# Mutating a nanobody against CutA

The target is the divalent-cation tolerance protein CutA from Pseudomonadota.

Target sequence: MAVIAVLTNLPDSETAFNLAREVVHLRLAACANVLAPATSFYRWEGREEQATEVPVLIKSTPECYVRLESAIRKLHPYSLPEIIAWPLEGSPAYLRWVEQECQPEGAAVPKP

Starting nanobody, numbered sequentially along the chain: EVQLVESGGGLVQAGGSLRLSCVASGIDFDSAALAWYRQPPGNERDWVATISRFGPHYADSVKGRFTVSRDNAKNTLYLQMNSLEPEDTATYYCWDYFTEIWGQGTLVTVSS

Predicted complex (target, then binder):
């Protein structure tokens, strides 16, 4: 089994804290780190822009990824949120802990 | 308008095979997060399989017997079901995590 990191940038700390709490509460992540604010530079709708953002680094599993992305999309205030992911290597005990804390099966089955 | 339409269900003897299809319209299929669920008679819907950019994932009860796949050119998600057992009898549903739309379902009946 494998572990992934997922990174998203939020417009402020309150939004970042709410997202981090929720994804851990739902067992879609073992850990979510709210990092120090960053300055983001990007192009949007034909304009060069700059913003202060709060990165959230999430440790999860490939099995949880789709539900995690869905949760981020719902909690993120942007219409096109940054959601990127990559595989992680690390200490075996830590990676196993991440796998154990994440619950990929539908603990909450979507109702029709 | 977003629609998911399942097909391919029917009556099959134990040990047999079926392939289910879910044709999606009104969504960006390449970016969709699609899954199969099933509802046995008189029971709740259960997760069966998901396909994501990290690969396919399966419920323990179907591992080795079912295969999920997708054809982006046809906007279609597939579920190949082999070695069917009577407990696989259910209505099978397609679900999109991002739009939260269910299909109408296709009934699979496995006789002994």
């Amino acid at each position: 089994m494998a572990v992934i990191a997922v990174l998203t940038n939020l417009p402020d700390s309150e939004t970042a804290f709410n997202l981090a709490r929720e994804v851990v509460h739902l067992r879609l992540a073992a850990c979510a780190n709210v990092l120090a604010p960053a300055t983001s530079f990007y192009r949007w709708e034909g304009r060069e822009e700059q913003a202060t953002e709060v990165p959230v680094l999430i440790k999860s599993t490939p099995e949880c990824y789709v539900r995690l992305e869905s949760a981020i999309r719902k909690l993120h205030p942007y219409s096109l949120p940054e959601i990127i992911a990559w595989p992680l290597e690390g200490s075996p005990a830590y990676l196993r802990w991440v796998e154990q804390e994440c619950q990929p099966e539908g603990a909450a089955v979507p109702k029709p | 308008e977003v629609q998911l339409v399942e097909s391919g269900g029917g009556l099959v003897q134990a040990g047999g095979s079926l392939r289910l299809s879910c044709v999606a319209s009104g969504i960006d299929f390449d970016s969709a997060a699609l899954a199969w669920y099933r509802q046995p008679p008189g029971n709740e819907r259960d997760w069966v399989a998901t396909i994501s950019r990290f690969g396919p994932h399966y419920a323990d009860s179907v591992k080795g017997r079912f295969t999920v796949s997708r054809d982006n050119a046809k906007n279609t998600l597939y579920l190949q079901m082999n070695s069917l057992e009577p407990e696989d009898t259910a209505t099978y549903y397609c679900w999109d995590y991002f739009t939260e739309i269910w299909g109408q379902g296709t009934l699979v009946t496995v006789s002994s």

All structures and effects on binding described here are computed predictions, not measurements.

## 1. F98Y

Phe98, in the nanobody's CDR3, rests against Glu69, Ser70 and Arg73 on a target helix. With tyrosine in its place, the mutant is predicted to bind about as well, so the starting design remains the baseline.

Tyr98 forms a hydrogen bond to target Glu69 but gives up Ser70 and Arg73, and the nanobody's Tyr37 and Tyr97 each lose a hydrogen bond. Gains and losses probably cancel.

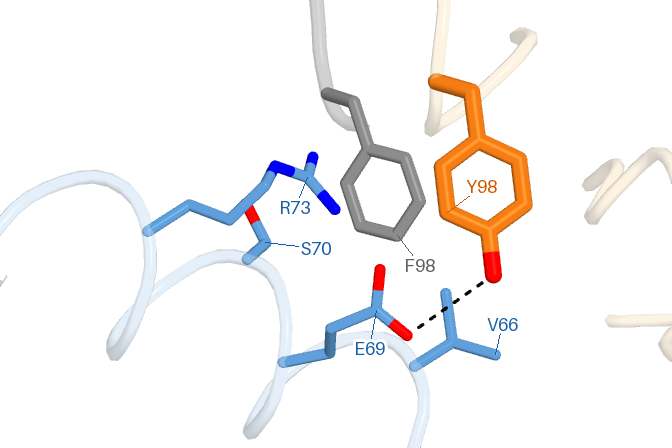
F98Y, with the old side chain in gray, the new one in orange, and target Val66, Glu69, Ser70 and Arg73 in blue. Throughout, dashed lines are the polar contacts of just the one model drawn; only those that persist from model to model count as bonds in the text.

## 2. A33W and F54Y

Ala33 in CDR1 touches target Val66, while Phe54 in CDR2 sits in a hydrophobic patch formed by target Ile4, Pro62, Tyr65 and Ala85. Enlarging both is expected to reduce affinity sharply, and neither mutation is kept.

The mutant cannot be placed reliably on the target. Tryptophan may crowd Val66, or the tyrosine hydroxyl may suit the nonpolar patch poorly, but the two effects cannot be separated.

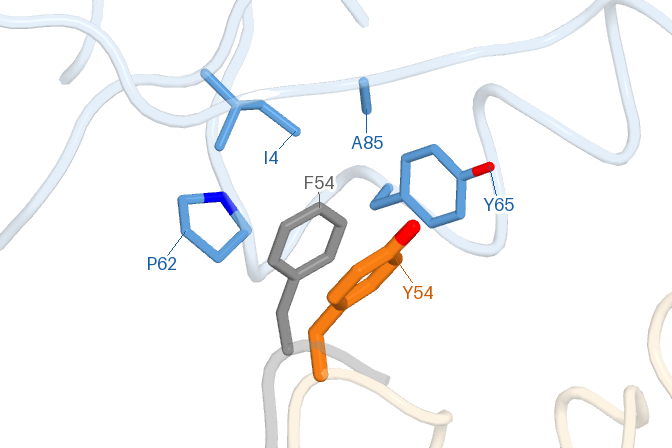
F54Y overlaid on the baseline's pose, with target Ile4, Pro62, Tyr65 and Ala85.

## 3. F54V and F98I

Branched aliphatic side chains replace two nanobody rings: Phe54 in the hydrophobic patch and Phe98 on the target helix. This mutant is predicted to bind far worse and is set aside.

Its position on the target is uncertain. Valine may be too short to span the patch, although the isoleucine could also contribute.

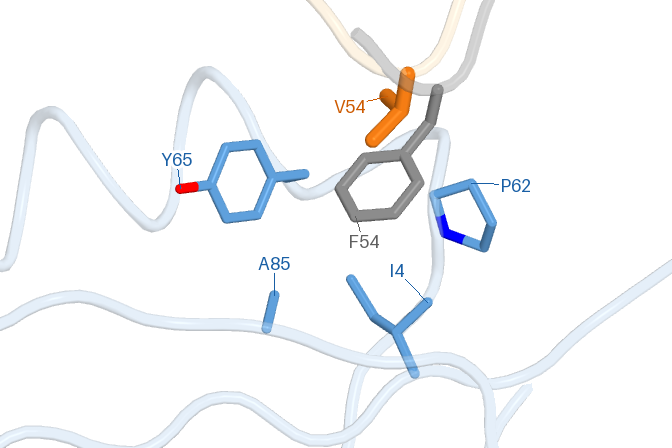
F54V superimposed on the baseline's pose, beside target Ile4, Pro62, Tyr65 and Ala85.

## 4. F98N

The nanobody's Phe98, lying across target Glu69, Ser70 and Arg73, becomes a small, polar asparagine. The mutation is predicted to weaken binding, and the baseline stands.

No dependable model of the new contacts emerges. Asparagine plausibly offers too little nonpolar surface to cover this part of the helix.

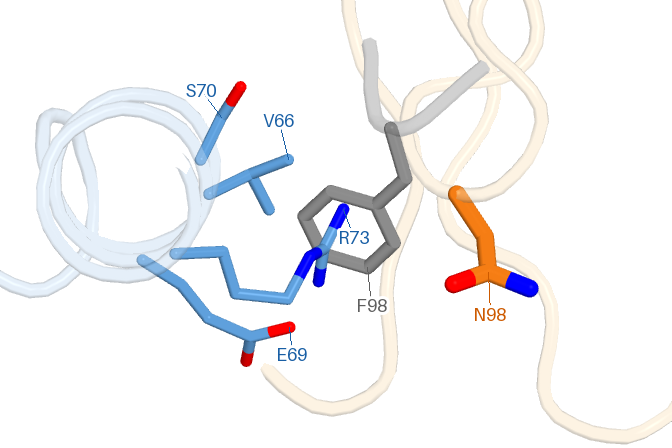
F98N with target Val66, Glu69, Ser70 and Arg73.

## 5. T50I

Thr50 in CDR2 only grazes target Val66. An isoleucine here is expected to reduce affinity greatly, so threonine stays.

The modelled complex is too uncertain to show why. Isoleucine both adds bulk and removes a hydroxyl, and either might disturb the fit.

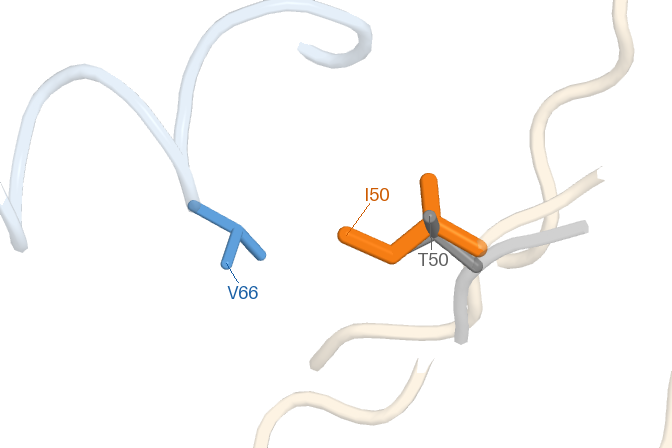
T50I beside target Val66.

## 6. A33G

This mutation removes the methyl group with which the nanobody's Ala33 touches target Val66. The mutant is predicted to bind better and becomes the baseline.

Gly33 hardly reaches Val66, but the nanobody's Phe98 now contacts that valine, and its His57 gains a hydrogen bond to the backbone of target Pro62. Removing the methyl may let the surrounding loops settle closer to the helix. A side chain can make a contact and still be in the way.

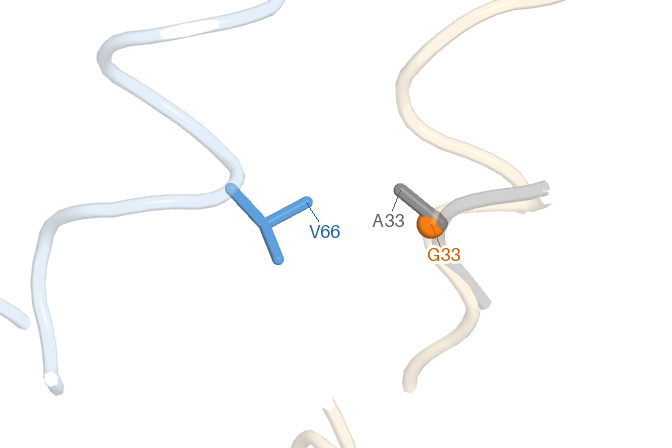
A33G next to target Val66.

## 7. F98L

Leucine replaces the nanobody's Phe98, which now touches target Val66, Glu69, Ser70 and Arg73. Predicted binding is essentially unchanged, and the baseline keeps phenylalanine.

Leu98 retains only Ser70 and Arg73. Other contacts shift both ways: the nanobody's Tyr97, for example, gains a backbone hydrogen bond to target Lys74 and loses a hydrogen bond to Arg67. An aromatic ring seems dispensable at position 98.

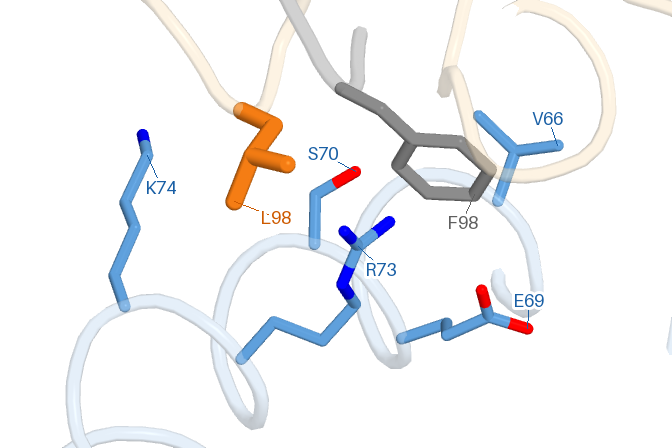
F98L with target Val66, Glu69, Ser70, Arg73 and Lys74.

## 8. R53I

Arg53 in CDR2 makes only glancing contact with target Tyr65. Changing it to isoleucine is expected to enhance affinity, and R53I joins A33G in the baseline.

Ile53 lies against Tyr65 at the hydrophobic patch. A compact nonpolar side chain probably covers this tyrosine more effectively than a flexible, charged one.

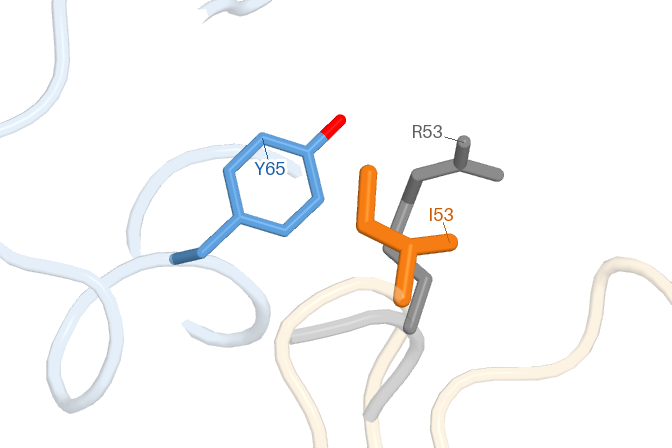
R53I beside target Tyr65.

## 9. G33D and F54Y

The nanobody's Gly33, just within reach of target Val66, acquires an acidic side chain, and its Phe54 gains a hydroxyl in the hydrophobic patch. Together they are predicted to weaken binding severely, and both are dropped.

Asp33 touches Val66 but brings its negative charge near target Glu69. Tyr54 keeps target Ile4, Pro62 and Tyr65 and loses Ala85, while the nanobody's Tyr97 loses its hold on target Arg67 and Ser70. Charge repulsion and a poorly accommodated hydroxyl are both plausible causes, and neither is tested alone.

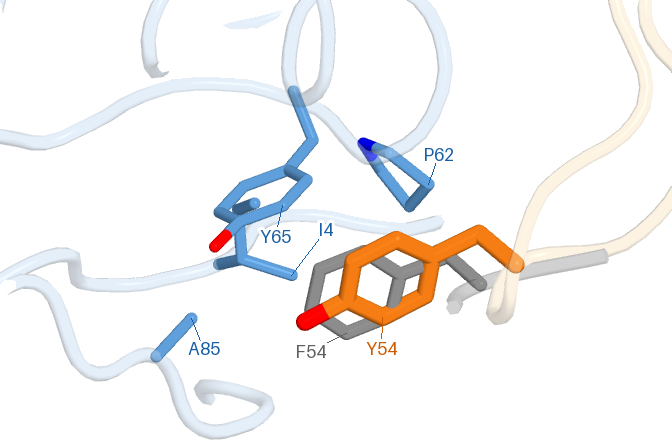
F54Y among target Ile4, Pro62, Tyr65 and Ala85.

## 10. Y97T

Tyr97 in CDR3 leans on target Val66 and Arg67, and its backbone forms a hydrogen bond to Ser70. The threonine mutant is predicted to bind much worse, leaving the baseline unchanged.

Thr97 preserves the backbone bond and touches Val66 and Ser70, but no longer reaches Arg67. The nanobody's Phe98 also loses Val66. This suggests that a large ring lying along the target's arginine matters here.

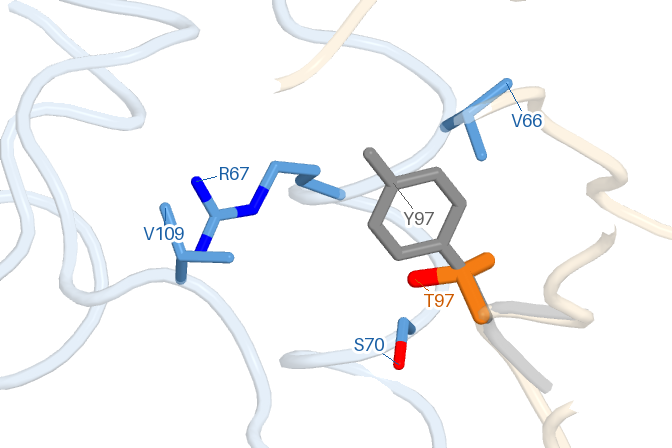
Y97T with target Val66, Arg67, Ser70 and Val109.

## 11. F98R

The nanobody's Phe98 covers target Val66 and Ser70 and the oppositely charged Glu69 and Arg73. Substituting arginine is expected to reduce affinity, and the mutation is not retained.

Arg98 forms a salt bridge with Glu69, but also sits against Arg73, which shares its charge. Repulsion and the lost contacts with Val66 and Ser70 probably outweigh the new bridge.

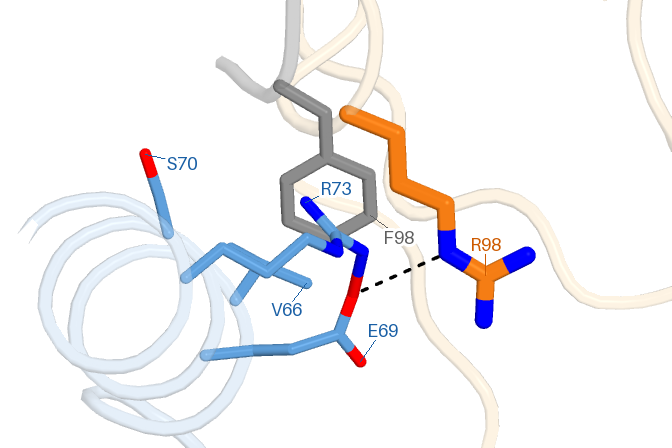
F98R alongside target Val66, Glu69, Ser70 and Arg73.

## 12. S52K

Ser52 in CDR2 lightly brushes target Pro62 and Val66. With lysine here, the nanobody is predicted to bind far worse, so serine remains.

The prediction yields no trustworthy arrangement of the complex. There may be no room for a long, charged side chain beside these nonpolar target residues.

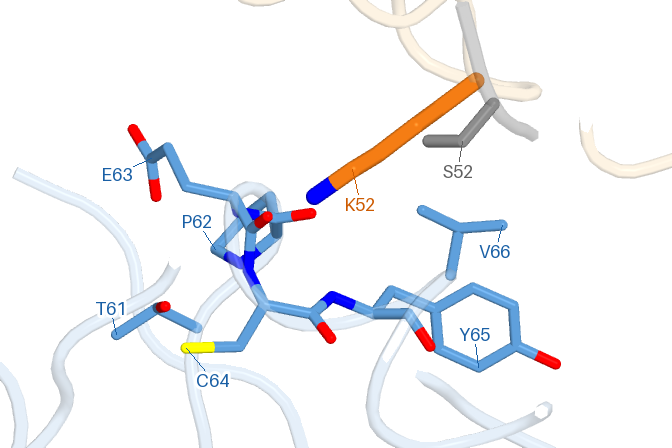
S52K laid onto the baseline's pose, with target residues Thr61 through Val66.

## 13. H57N and Y97W

His57 in CDR2 touches target Pro62 and Glu63 and forms a hydrogen bond to the Pro62 backbone. Tyr97 in CDR3 lies against target Val66 and Arg67. The double mutation is predicted to strengthen binding, and both changes enter the baseline.

Asn57 trades the old contacts for a hydrogen bond to target Glu105, which the nanobody's Thr50 now touches too. Trp97 keeps the tyrosine's contacts, including the backbone bond to target Ser70, and extends to Pro110. Both mutations thus engage the target's C-terminal tail, which may explain the gain, though neither can be credited alone.

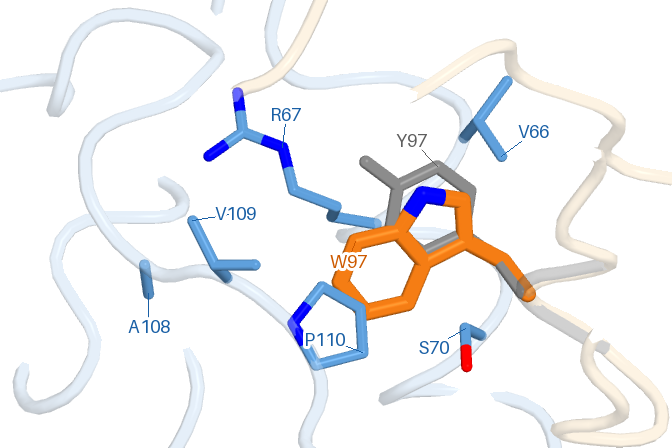
Y97W with target Val66, Arg67, Ser70, Ala108, Val109 and Pro110.

## 14. F98L

The nanobody's Phe98 still contacts target Val66, Glu69, Ser70 and Arg73, and leucine now replaces it in a baseline that has acquired Ile53, Asn57 and Trp97. The mutation is expected to enhance affinity and is carried forward.

Leu98 again touches only Ser70 and Arg73. The nanobody's Ser31 gains a hydrogen bond to Arg73, while its Trp97 leaves Val66 and switches its backbone bond from target Ser70 to Lys74.

The same mutation was neutral in mutant 7, so its effect appears to depend on the surrounding sequence. The smaller leucine may let the adjacent tryptophan settle differently, although the other intervening mutations could also matter.

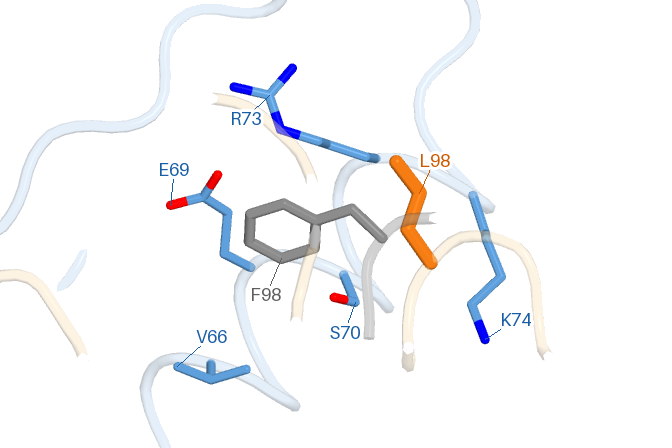
F98L beside target Val66, Glu69, Ser70, Arg73 and Lys74.

## 15. F54L

In this baseline, the nanobody's Phe54 contacts target Met1, Ile4, Pro62, Tyr65 and Ala85. Leucine at this position is predicted to weaken binding greatly, and phenylalanine is retained.

Leu54 holds on to Pro62 and Tyr65 but loses Met1, Ile4 and Ala85. Being hydrophobic is apparently not enough, as the patch seems to need the reach of the ring.

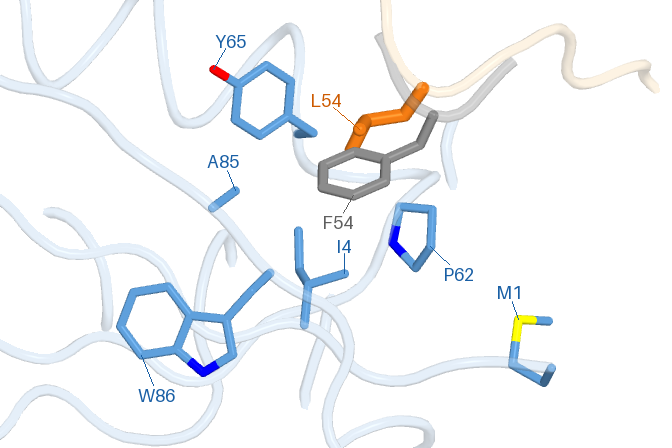
F54L with target Met1, Ile4, Pro62, Tyr65, Ala85 and Trp86.

## 16. S31E

Ser31 in CDR1 touches target Arg73 and forms a hydrogen bond with it. The glutamate mutant is predicted to bind far worse, and the baseline holds.

Glu31 makes a salt bridge with Arg73, but elsewhere the nanobody's Thr50 and Asn57 lose interactions with target Glu105. Accommodating the longer side chain may shift the nanobody enough to loosen its grip on the tail.

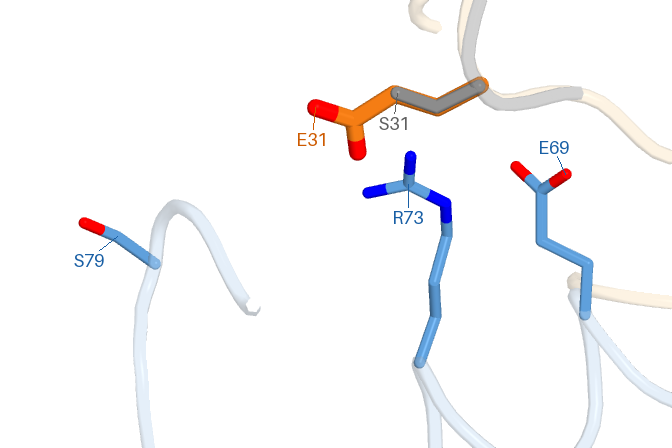
S31E with target Glu69, Arg73 and Ser79.

## The final design and what CutA wants

The best design is mutant 14, which carries A33G, R53I, H57N, Y97W and F98L. It is predicted to bind far better than the starting nanobody, and its interface is modelled with confidence.

Final sequence: EVQLVESGGGLVQAGGSLRLSCVASGIDFDSAGLAWYRQPPGNERDWVATISIFGPNYADSVKGRFTVSRDNAKNTLYLQMNSLEPEDTATYYCWDWLTEIWGQGTLVTVSS

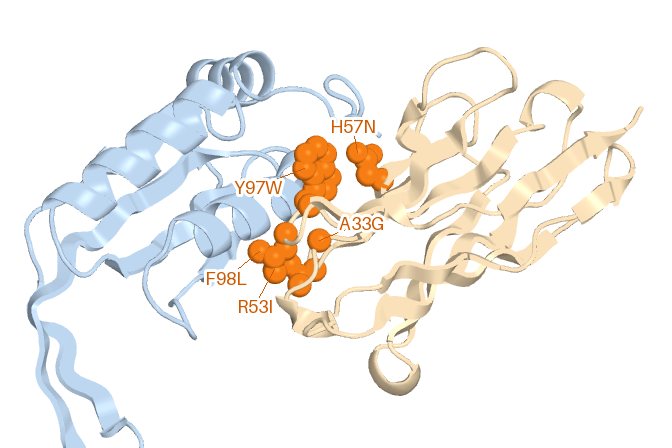
The final complex, with CutA in pale blue, the nanobody in pale orange, and side chains that differ from the start as orange spheres.

The predictions favor a binder that covers the target's hydrophobic patch, the neighboring helix and the C-terminal tail together. At the patch, they favor phenylalanine at nanobody position 54, reaching target Met1, Ile4, Pro62, Tyr65 and Ala85, with a nonpolar Ile53 beside it against Tyr65.

Along the helix, they favor a large aromatic at nanobody position 97, against target Arg67, and a sizeable hydrophobic residue at 98, with leucine preferred in the final sequence. The nanobody's Glu100 pairs with target Lys74, though it is never varied. Small residues fare best at nanobody positions 31, 33, 50 and 52: serine, glycine, threonine and serine, respectively.

At the tail, the nanobody's Thr50 and Asn57 form hydrogen bonds to target Glu105. Its Tyr37, Arg45, Trp47, Trp95 and Trp102 line the target stretch from Glu105 to Pro112, although no mutant tests their importance.

The predictions disfavor shrinking the rings at nanobody positions 54 and 97, adding bulk near target Val66, and putting asparagine or arginine at nanobody position 98. New charges also call for caution: every mutant that introduces one is predicted to bind worse, even when it forms a salt bridge.